Side-chain chemistry of a nanobody against ketosteroid isomerase

The target was a ketosteroid isomerase from Xanthomonadaceae, possibly a single domain of the full protein.

Target sequence: MPADPKSVLTAANAAVSRGDHAAFLAHCTDDVVWHFIGDRTIRGKADIQRYMDEIYVRPPEVVVDRLIADTDHVVAIGRITITDADGQATTSDYSDAWRLRDGKLAELHAFVVARDD

The binder was a 126-residue nanobody, which began as: QVQLQESGGGLVAAGGSLRLSCAASGNTDFINTMGWYRQAPGKERELVASIAFSGKTNYADSVKGRFTISRDNAKNTVYLAMASLKPEDTAVYYCAATKLPLSSRRVYNPKAWNYWGQGTQVTVSS

In silico complex, binder last:
């Protein structure tokens, strides 16, 4: 039974919002890839977990303005606020385009633009 | 978790050149933006130049055309090539870094930067 791409992403992002990075990665394929456009590419669960552990020292605040999906893709558009260990918050506009494979998150193209305010 | 170490400061005659280096060590994965600030006695710390992981740069107006920032992403090292130095460039120069991307406006806010070096003195004599 094919999983609904919106439901898969929603469940995965809920894990991030509660700080459970292992639960997020359980929704991903073993060869998952994160492309941060204009930055770098992070490949595989181990390196993605290191990124999440280092950057999401506190669970991010995520606003989803829109979810758009077809058979094997889901796109979330919104804002993300990341608060560092010193309490400094950075808010960015984002567009996260995910490709799914076998009901799991396989490849992210992330467009993240830091806001001035 | 990230330590920044500046080098290359010193005394130089006006019109001369210096090249500063800053190496990041420790937990250096995912450093996005690196840069240089400076502080002269009795003045506030100000941005000199910044460079994102992508290579996008910003420069203070006072140094445009004279200073060039560059980085080596594999070594997590940022460089500042300073030419046509003036006595007004005399300051302690600080390396700074953050793991989050910064907008062109936010690079000018010292509070947006998570990691700071100890500083290296640059003195330009007339």
């Amino acid at each position: 039974m094919p999983a609904d791409p919106k439901s898969v992403l929603t469940a995965a992002n809920a894990a991030v919002s509660r700080g459970d990075h292992a639960a997020f990665l359980a929704h991903c394929t073993d060869d998952v890839v994160w492309h941060f456009i204009g930055d770098r590419t992070i490949r595989g669960k181990a390196d993605i977990q290191r990124y999440m552990d280092e950057i999401y020292v506190r669970p991010p605040e995520v606003v989803v303005d829109r979810l758009i999906a077809d058979t094997d893709h889901v796109v979330a558009i919104g804002r993300i606020t990341i608060t560092d260990a010193d309490g400094q918050a950075t808010t960015s506009d984002y567009s996260d385009a995910w490709r799914l494979r076998d009901g799991k998150l396989a490849e992210l193209h992330a467009f993240v633009v830091a806001r001035d305010d | 978790q990230v330590q920044l170490q500046e080098s290359g400061g010193g005394l130089v005659a006006a019109g001369g050149s210096l090249r500063l280096s800053c190496a990041a060590s420790g937990n250096t994965d995912f450093i996005n933006t690196m840069g240089w600030y400076r502080q002269a006695p009795g003045k506030e710390r100000e941005l000199v130049a910044s460079i994102a992981f992508s290579g996008k740069t910003n420069y203070a107006d006072s140094v445009k055309g004279r200073f060039t920032i560059s980085r080596d992403n594999a070594k997590n090292t940022v460089y500042l090539a300073m030419a046509s130095l003036k006595p007004e460039d005399t300051a302690v120069y600080y390396c700074a870094a953050t793991k989050l991307p910064l907008s062109s406006r936010r690079v000018y806010n010292p509070k947006a930067w998570n990691y700071w070096g100890q500083g290296t003195q640059v003195t330009v004599s007339s």

The site on the target comprised a helical stretch bearing R50, Y51, E54 and I55, strand residues including D39, R40, I42, I82, D84, Q88, T90 and A114, and loop residues such as G38 and D116. It mixed charged and nonpolar surfaces, which the binder approached with its three variable loops, CDR1, CDR2 and CDR3.

Nothing here was measured experimentally: structures and binding effects alike were computational predictions. Numbering ran sequentially along each chain rather than by an antibody scheme. All mutations were in the binder, and each mutant was built from and compared with the parent sequence, meaning the best design up to that point.

1. Following I31T/K99R/L100M/R105A, the binder was predicted to bind far less tightly. In the parent, I31 in CDR1 made a backbone hydrogen bond to target R40. In CDR3, K99 formed a salt bridge with target E54, L100 lay against target I82 and T90, and R105 rested on target D116. Arginine kept the charge at 99 and methionine kept 100 nonpolar, but both changed shape. The mutant could not be placed reliably, so no single cause emerged.

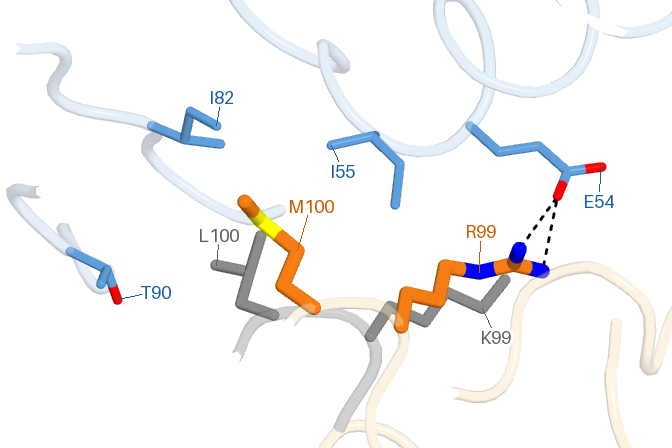
Binder mutations L100M and K99R, with old side chains in gray, new ones in orange and target E54, I55, I82 and T90 in blue. Throughout, dashed lines are the polar contacts of just the one model drawn; the description keeps to bonds found in a majority of the models.

2. Under the F30Y/R105Y variant, interaction with the target was predicted to be strongly disfavoured. Binder F30 in CDR1 had nestled among target I42, R50, Y51 and E54. Tyrosine added a hydroxyl that may have been awkward to accommodate there, while R105Y removed a positive charge beside target D116. Without a dependable model of the complex, either remained a possible cause.

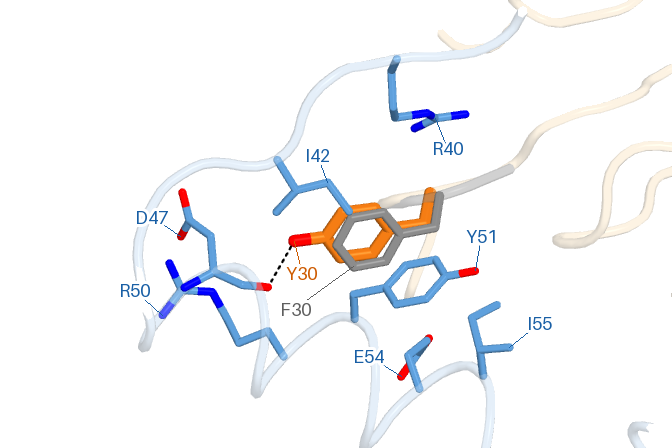
Binder mutation F30Y among target I42, R50, Y51 and E54.

3. Here N27K/R105K raised predicted binding. Binder N27 in CDR1 had hydrogen-bonded to target E54, which K27 only grazed, and K105 lay against target D116 as the arginine had. These contacts did not explain the gain, although an extra positive charge near the acidic target E54 may have helped at a distance. Both mutations entered the parent sequence.

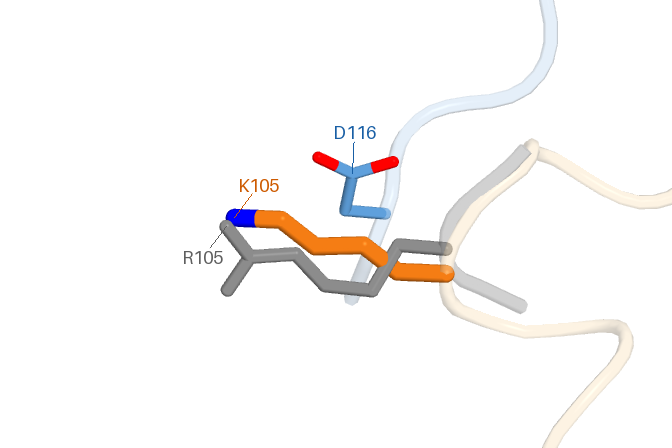
Binder mutation R105K beside target D116.

4. Once K99Y/R106Y was introduced, the nanobody became a much weaker binder in the prediction. Both CDR3 residues had formed salt bridges, K99 with target E54 and R106 with target D117. A neutral tyrosine could offer packing surface but could not replace either ion pair. Lost charge pairing was thus a plausible cause, though no reliable bound arrangement was found.

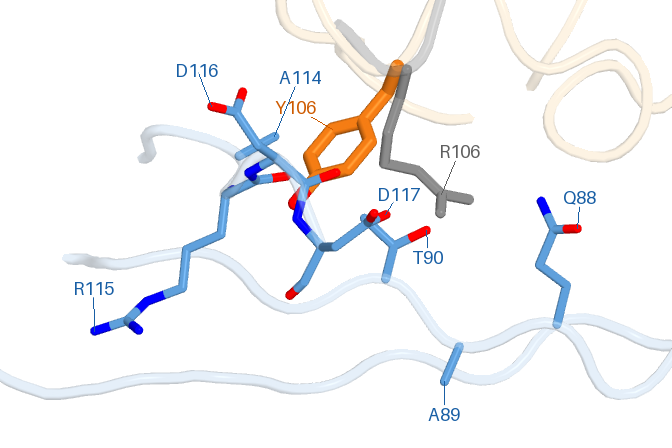
Binder mutation R106Y, laid onto the earlier design's pose, near target T90, D116 and D117.

5. In silico, D29W/N32R/F53K/L100G sharply lowered affinity for the target. In the parent's CDR1, D29 paired with target R50 and N32 hydrogen-bonded to target D39. F53 in CDR2 lay across target D39 and R40, and L100 met target I82. The mutations altered charge or bulk in all three loops at once, and with the mutant's placement uncertain, their effects could not be separated.

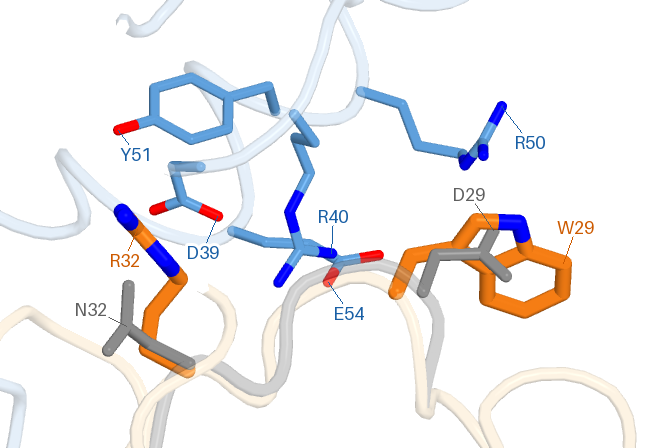
Binder mutations D29W and N32R, laid onto the earlier design's pose, with target D39, R40 and R50.

6. Following F30S/K105N, the binder was expected to hold the target much less tightly. Serine was probably too small and polar to replace the ring of binder F30 against target I42, R50, Y51 and E54. Asparagine at 105 also withdrew a positive charge from beside target D116. Both readings rested on the parent's structure, since the mutant gave no trustworthy one.

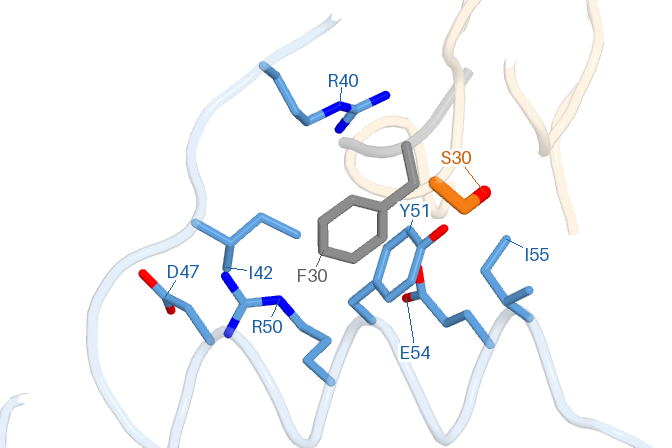
Binder mutation F30S among target I42, R50, Y51 and E54.

7. Under the N32H/L100I variant, the computed interaction was essentially unaffected. Binder H32 kept the hydrogen bond to target D39, and I100 kept the contact with target I82 while also reaching target T90. Each replacement apparently supplied the same kind of chemistry as its predecessor, a hydrogen-bonding group at 32 and a branched hydrocarbon at 100. Neither was carried forward.

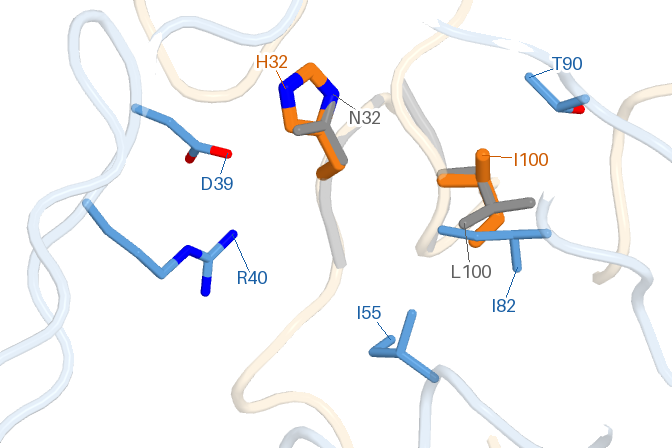
Binder mutations L100I and N32H with target D39, I82 and T90.

8. Here F53L/S103L greatly lowered predicted binding. Binder S103 in CDR3 had sat against target A114 and hydrogen-bonded to target D116. Leucine brought more bulk and no hydroxyl to that spot, and at 53 it replaced the flat ring lying on target D39 and R40. Either change might have spoiled the fit, but the modelled complex was too uncertain to tell.

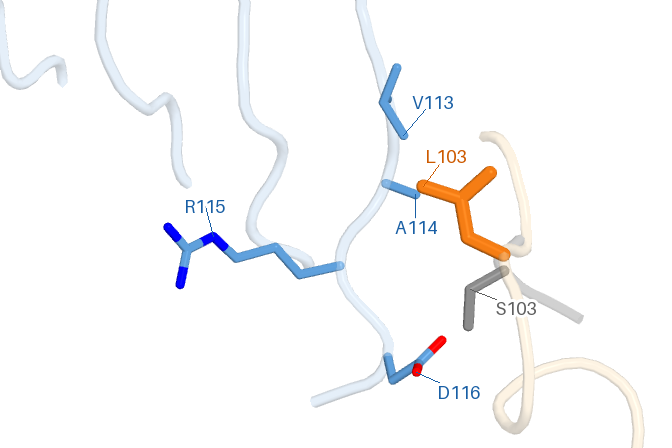
Binder mutation S103L, laid onto the earlier design's pose, beside target A114 and D116.

9. Once D29Y/F30Y/S103Y/S104Y was introduced, the design was modelled as a far weaker binder. D29Y removed the charge that paired with target R50, and F30Y altered the ring against the target helix. In CDR3, large rings replaced the small serines near target D116. Crowding and a lost salt bridge were reasonable suspects, although no convincing binding geometry was available to check them.

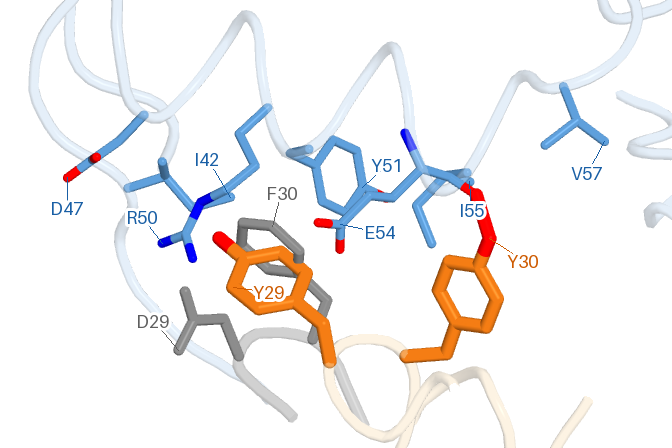
Binder mutations F30Y and D29Y with target R50, Y51 and E54.

10. In silico, K27Y/F30E cut affinity severely. Binder K27 had only brushed target E54, whereas F30 was closely surrounded. Glutamate at 30 would have exchanged aromatic packing for a negative charge next to target E54, just as the nearby lysine was removed. This suggested repulsion and lost packing, but the mutant's own contacts could not be established.

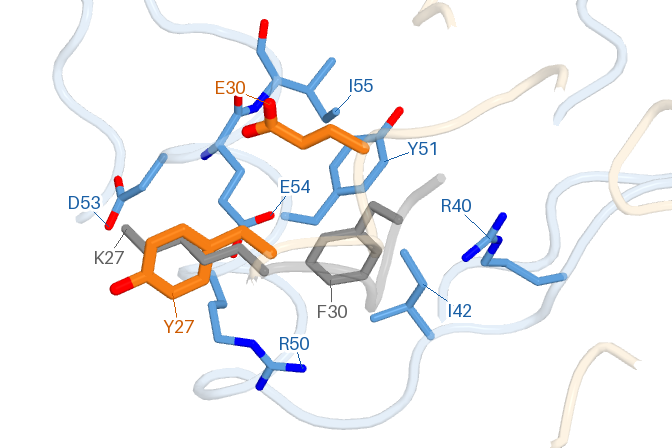
Binder mutations F30E and K27Y, laid onto the earlier design's pose, with target R50, Y51 and E54.

11. Following K27N/F53D/R106K/A112L, predicted binding was far looser. F53D put a carboxylate where a ring had met target D39, which may have caused repulsion. R106K kept the charge near target D116 and D117 but shortened its reach, A112L added bulk near target Q88, and K27N restored the starting residue. No credible complex was obtained to distinguish these effects.

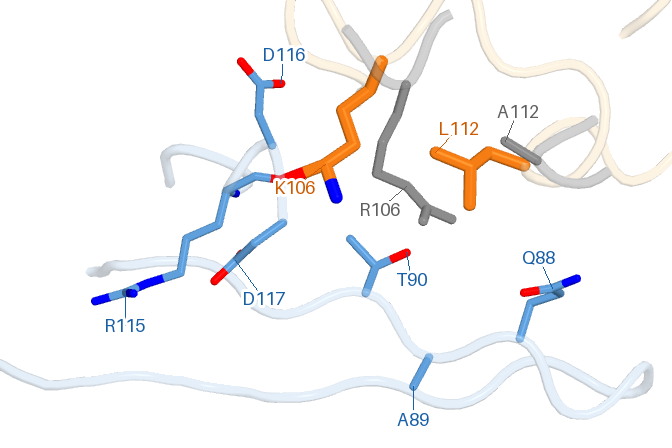
Binder mutations R106K and A112L with target Q88, D116 and D117.

12. Under the F53Y/N114S variant, interaction with the target was predicted to be favoured. Binder Y53 preserved the aromatic packing on target D39 and R40, and its hydroxyl may have suited those polar surroundings. In CDR3, S114 gave up the asparagine's hydrogen bond to target D84, while binder P101 gained contact with target A114, perhaps because the loop settled differently. Neither mutation could be credited alone, and both joined the parent sequence.

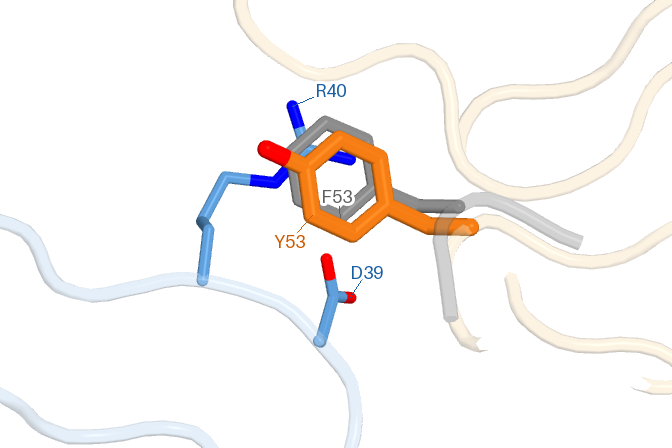
Binder mutation F53Y beside target D39 and R40.

13. Here S54D/S114N lowered computed binding. Binder N114 recovered its hydrogen bond to target D84, and D54 in CDR2 pressed against target G38, but binder P101 lost its packing on target A114. That loss, or a new negative charge in the neighbourhood of target D39, may have outweighed the added contacts. Restoring a hydrogen bond was not enough to improve this mutant.

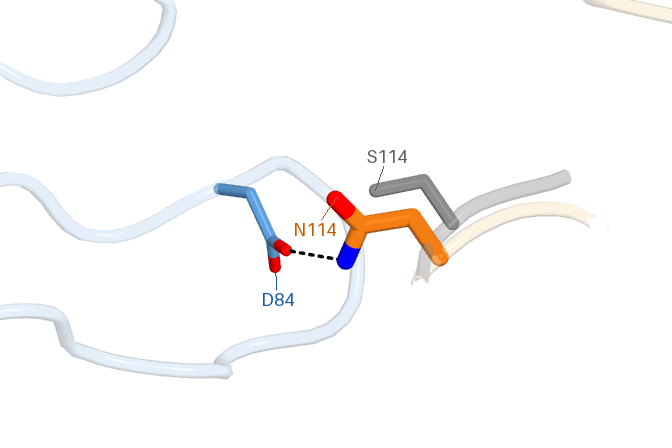
Binder mutation S114N beside target D84.

14. Once P101D/S103N/S104H/S114G was introduced, the nanobody was expected to be a much weaker binder. Binder D101 scarcely reached target A114, and N103 hydrogen-bonded to the backbone of target R115 instead of to target D116. H104 stayed peripheral, and G114 had no lasting contact. The unchanged L100 and R106 also lost their packing on target I82 and D116, respectively, suggesting that the disturbance had spread along CDR3, possibly through loss of the rigid proline.

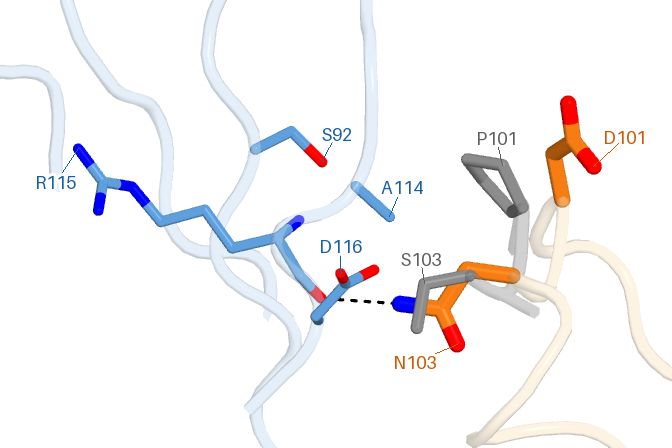
Binder mutations S103N and P101D with target A114, R115 and D116.

15. In silico, L102M/S103R lowered affinity by a wide margin. Binder R103 formed a salt bridge with target D116 and lay against target V113, while M102 lost the leucine's faint contact with target A114. Binder F30 and K99 gained packing on the target helix, but P101 no longer rested on target A114, nor R106 on target D116. The long arginine may have won its ion pair at the expense of the surrounding loop's fit.

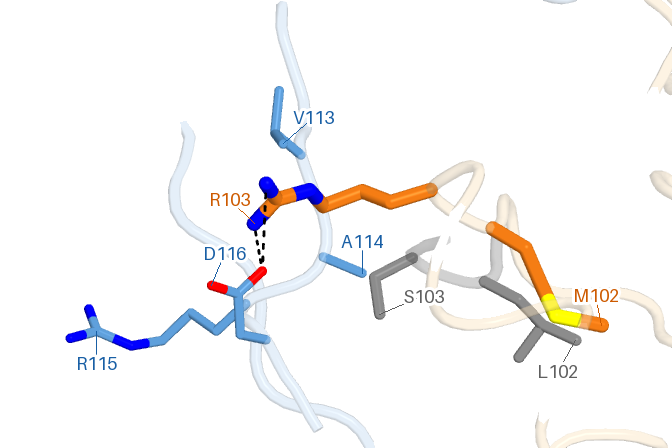
Binder mutations S103R and L102M with target V113, A114 and D116.

16. Following K27R/F30L, the binder was predicted to bind much less tightly. Arginine retained the positive charge at the edge of target E54. Leucine kept position 30 nonpolar but lacked the broad ring that had met target Y51 and its neighbours. Hydrophobicity alone may therefore have been insufficient, though the mutant had no well-defined placement and K27R could also have contributed.

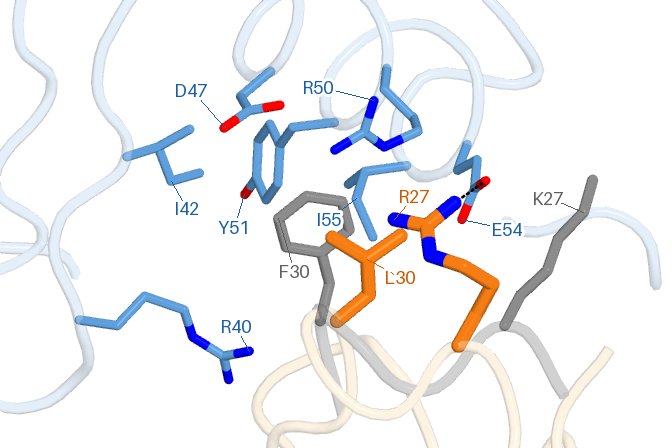
Binder mutations F30L and K27R with target R50, Y51 and E54.

17. Under the T28S/S54G/S104E/W113Y variant, the modelled interaction was favoured. The new residues made little contact: S28 skimmed target E54, G54 target G38 and D39, and E104 target D116, while Y113 had no persistent partner. Elsewhere, binder D29 gained a backbone hydrogen bond to target E54 despite bringing like charges close, F30 exchanged target I42 for target R40, and N32 lost its bond to target D39. The benefit may have come indirectly, through a reseating of CDR1. All four mutations entered the parent sequence.

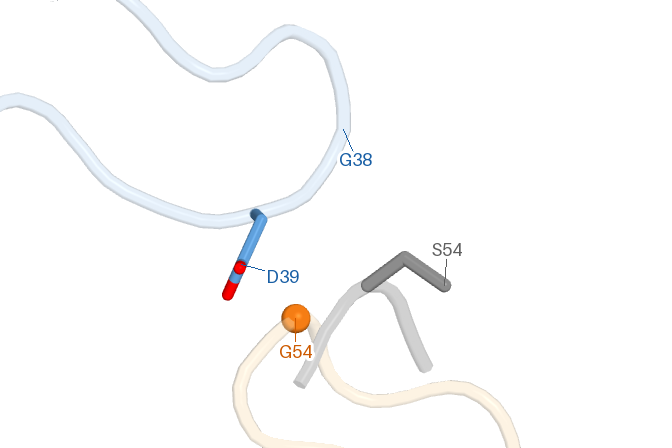
Binder mutation S54G beside target G38 and D39.

18. Here S28H/F30Y lowered predicted binding. Binder H28 remained in marginal contact with target E54. Y30 kept the phenylalanine's contacts and added a hydrogen bond to the backbone of target D47. In CDR3, however, L100 drew away from target Q88 and A89, and P101 from target T90. Accommodating the CDR1 changes may have shifted the binder enough to loosen its packing elsewhere.

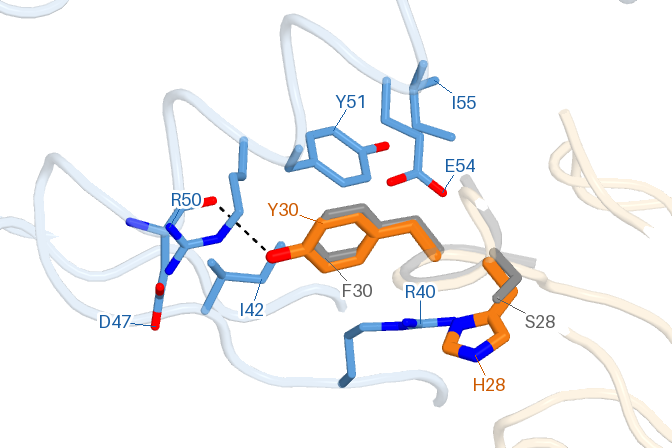
Binder mutations F30Y and S28H with target D47, R50, Y51 and E54.

The best design overall was mutant 17, which carried N27K/T28S/F53Y/S54G/S104E/R105K/W113Y/N114S and was predicted to bind far better than the starting nanobody.

Final sequence: QVQLQESGGGLVAAGGSLRLSCAASGKSDFINTMGWYRQAPGKERELVASIAYGGKTNYADSVKGRFTISRDNAKNTVYLAMASLKPEDTAVYYCAATKLPLSEKRVYNPKAYSYWGQGTQVTVSS

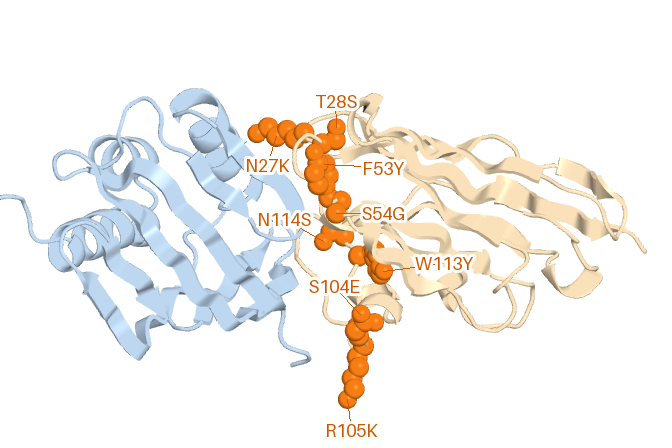
The whole final complex, with the target in pale blue, the binder in pale orange and side chains that differ from the start as orange spheres.

The final interface was modelled with confidence. In CDR1, the predictions favoured phenylalanine at binder position 30, set against target R40, R50, Y51, E54 and I55. Every mutant with tyrosine, serine, glutamate or leucine there fared worse, though each carried other mutations too. Beside it, the acidic D29 paired with target R50, and both D29 and I31 made backbone hydrogen bonds to target R40. In CDR2, the favoured designs kept an aromatic ring at 53 over target D39 and R40, with a small neutral residue at 54.

In CDR3, the predictions favoured lysine at 99 for target E54, a branched nonpolar residue at 100 for target I82 and T90, and proline at 101 against target A114. They also favoured a small hydrogen-bond donor at 103 for target D116, and positive side chains at 105 and 106. In the final model, binder K105 lay on target D116, R106 hydrogen-bonded to target T90 and S114 to target D84, and K111 made a backbone hydrogen bond to target Q88.

The changes to avoid, as far as grouped mutations could show, were removing the rings at binder positions 30 and 53, enlarging 103, and neutralizing salt-bridge partners. A new hydrogen bond or ion pair did not raise predicted binding when CDR3 packing was lost along with it.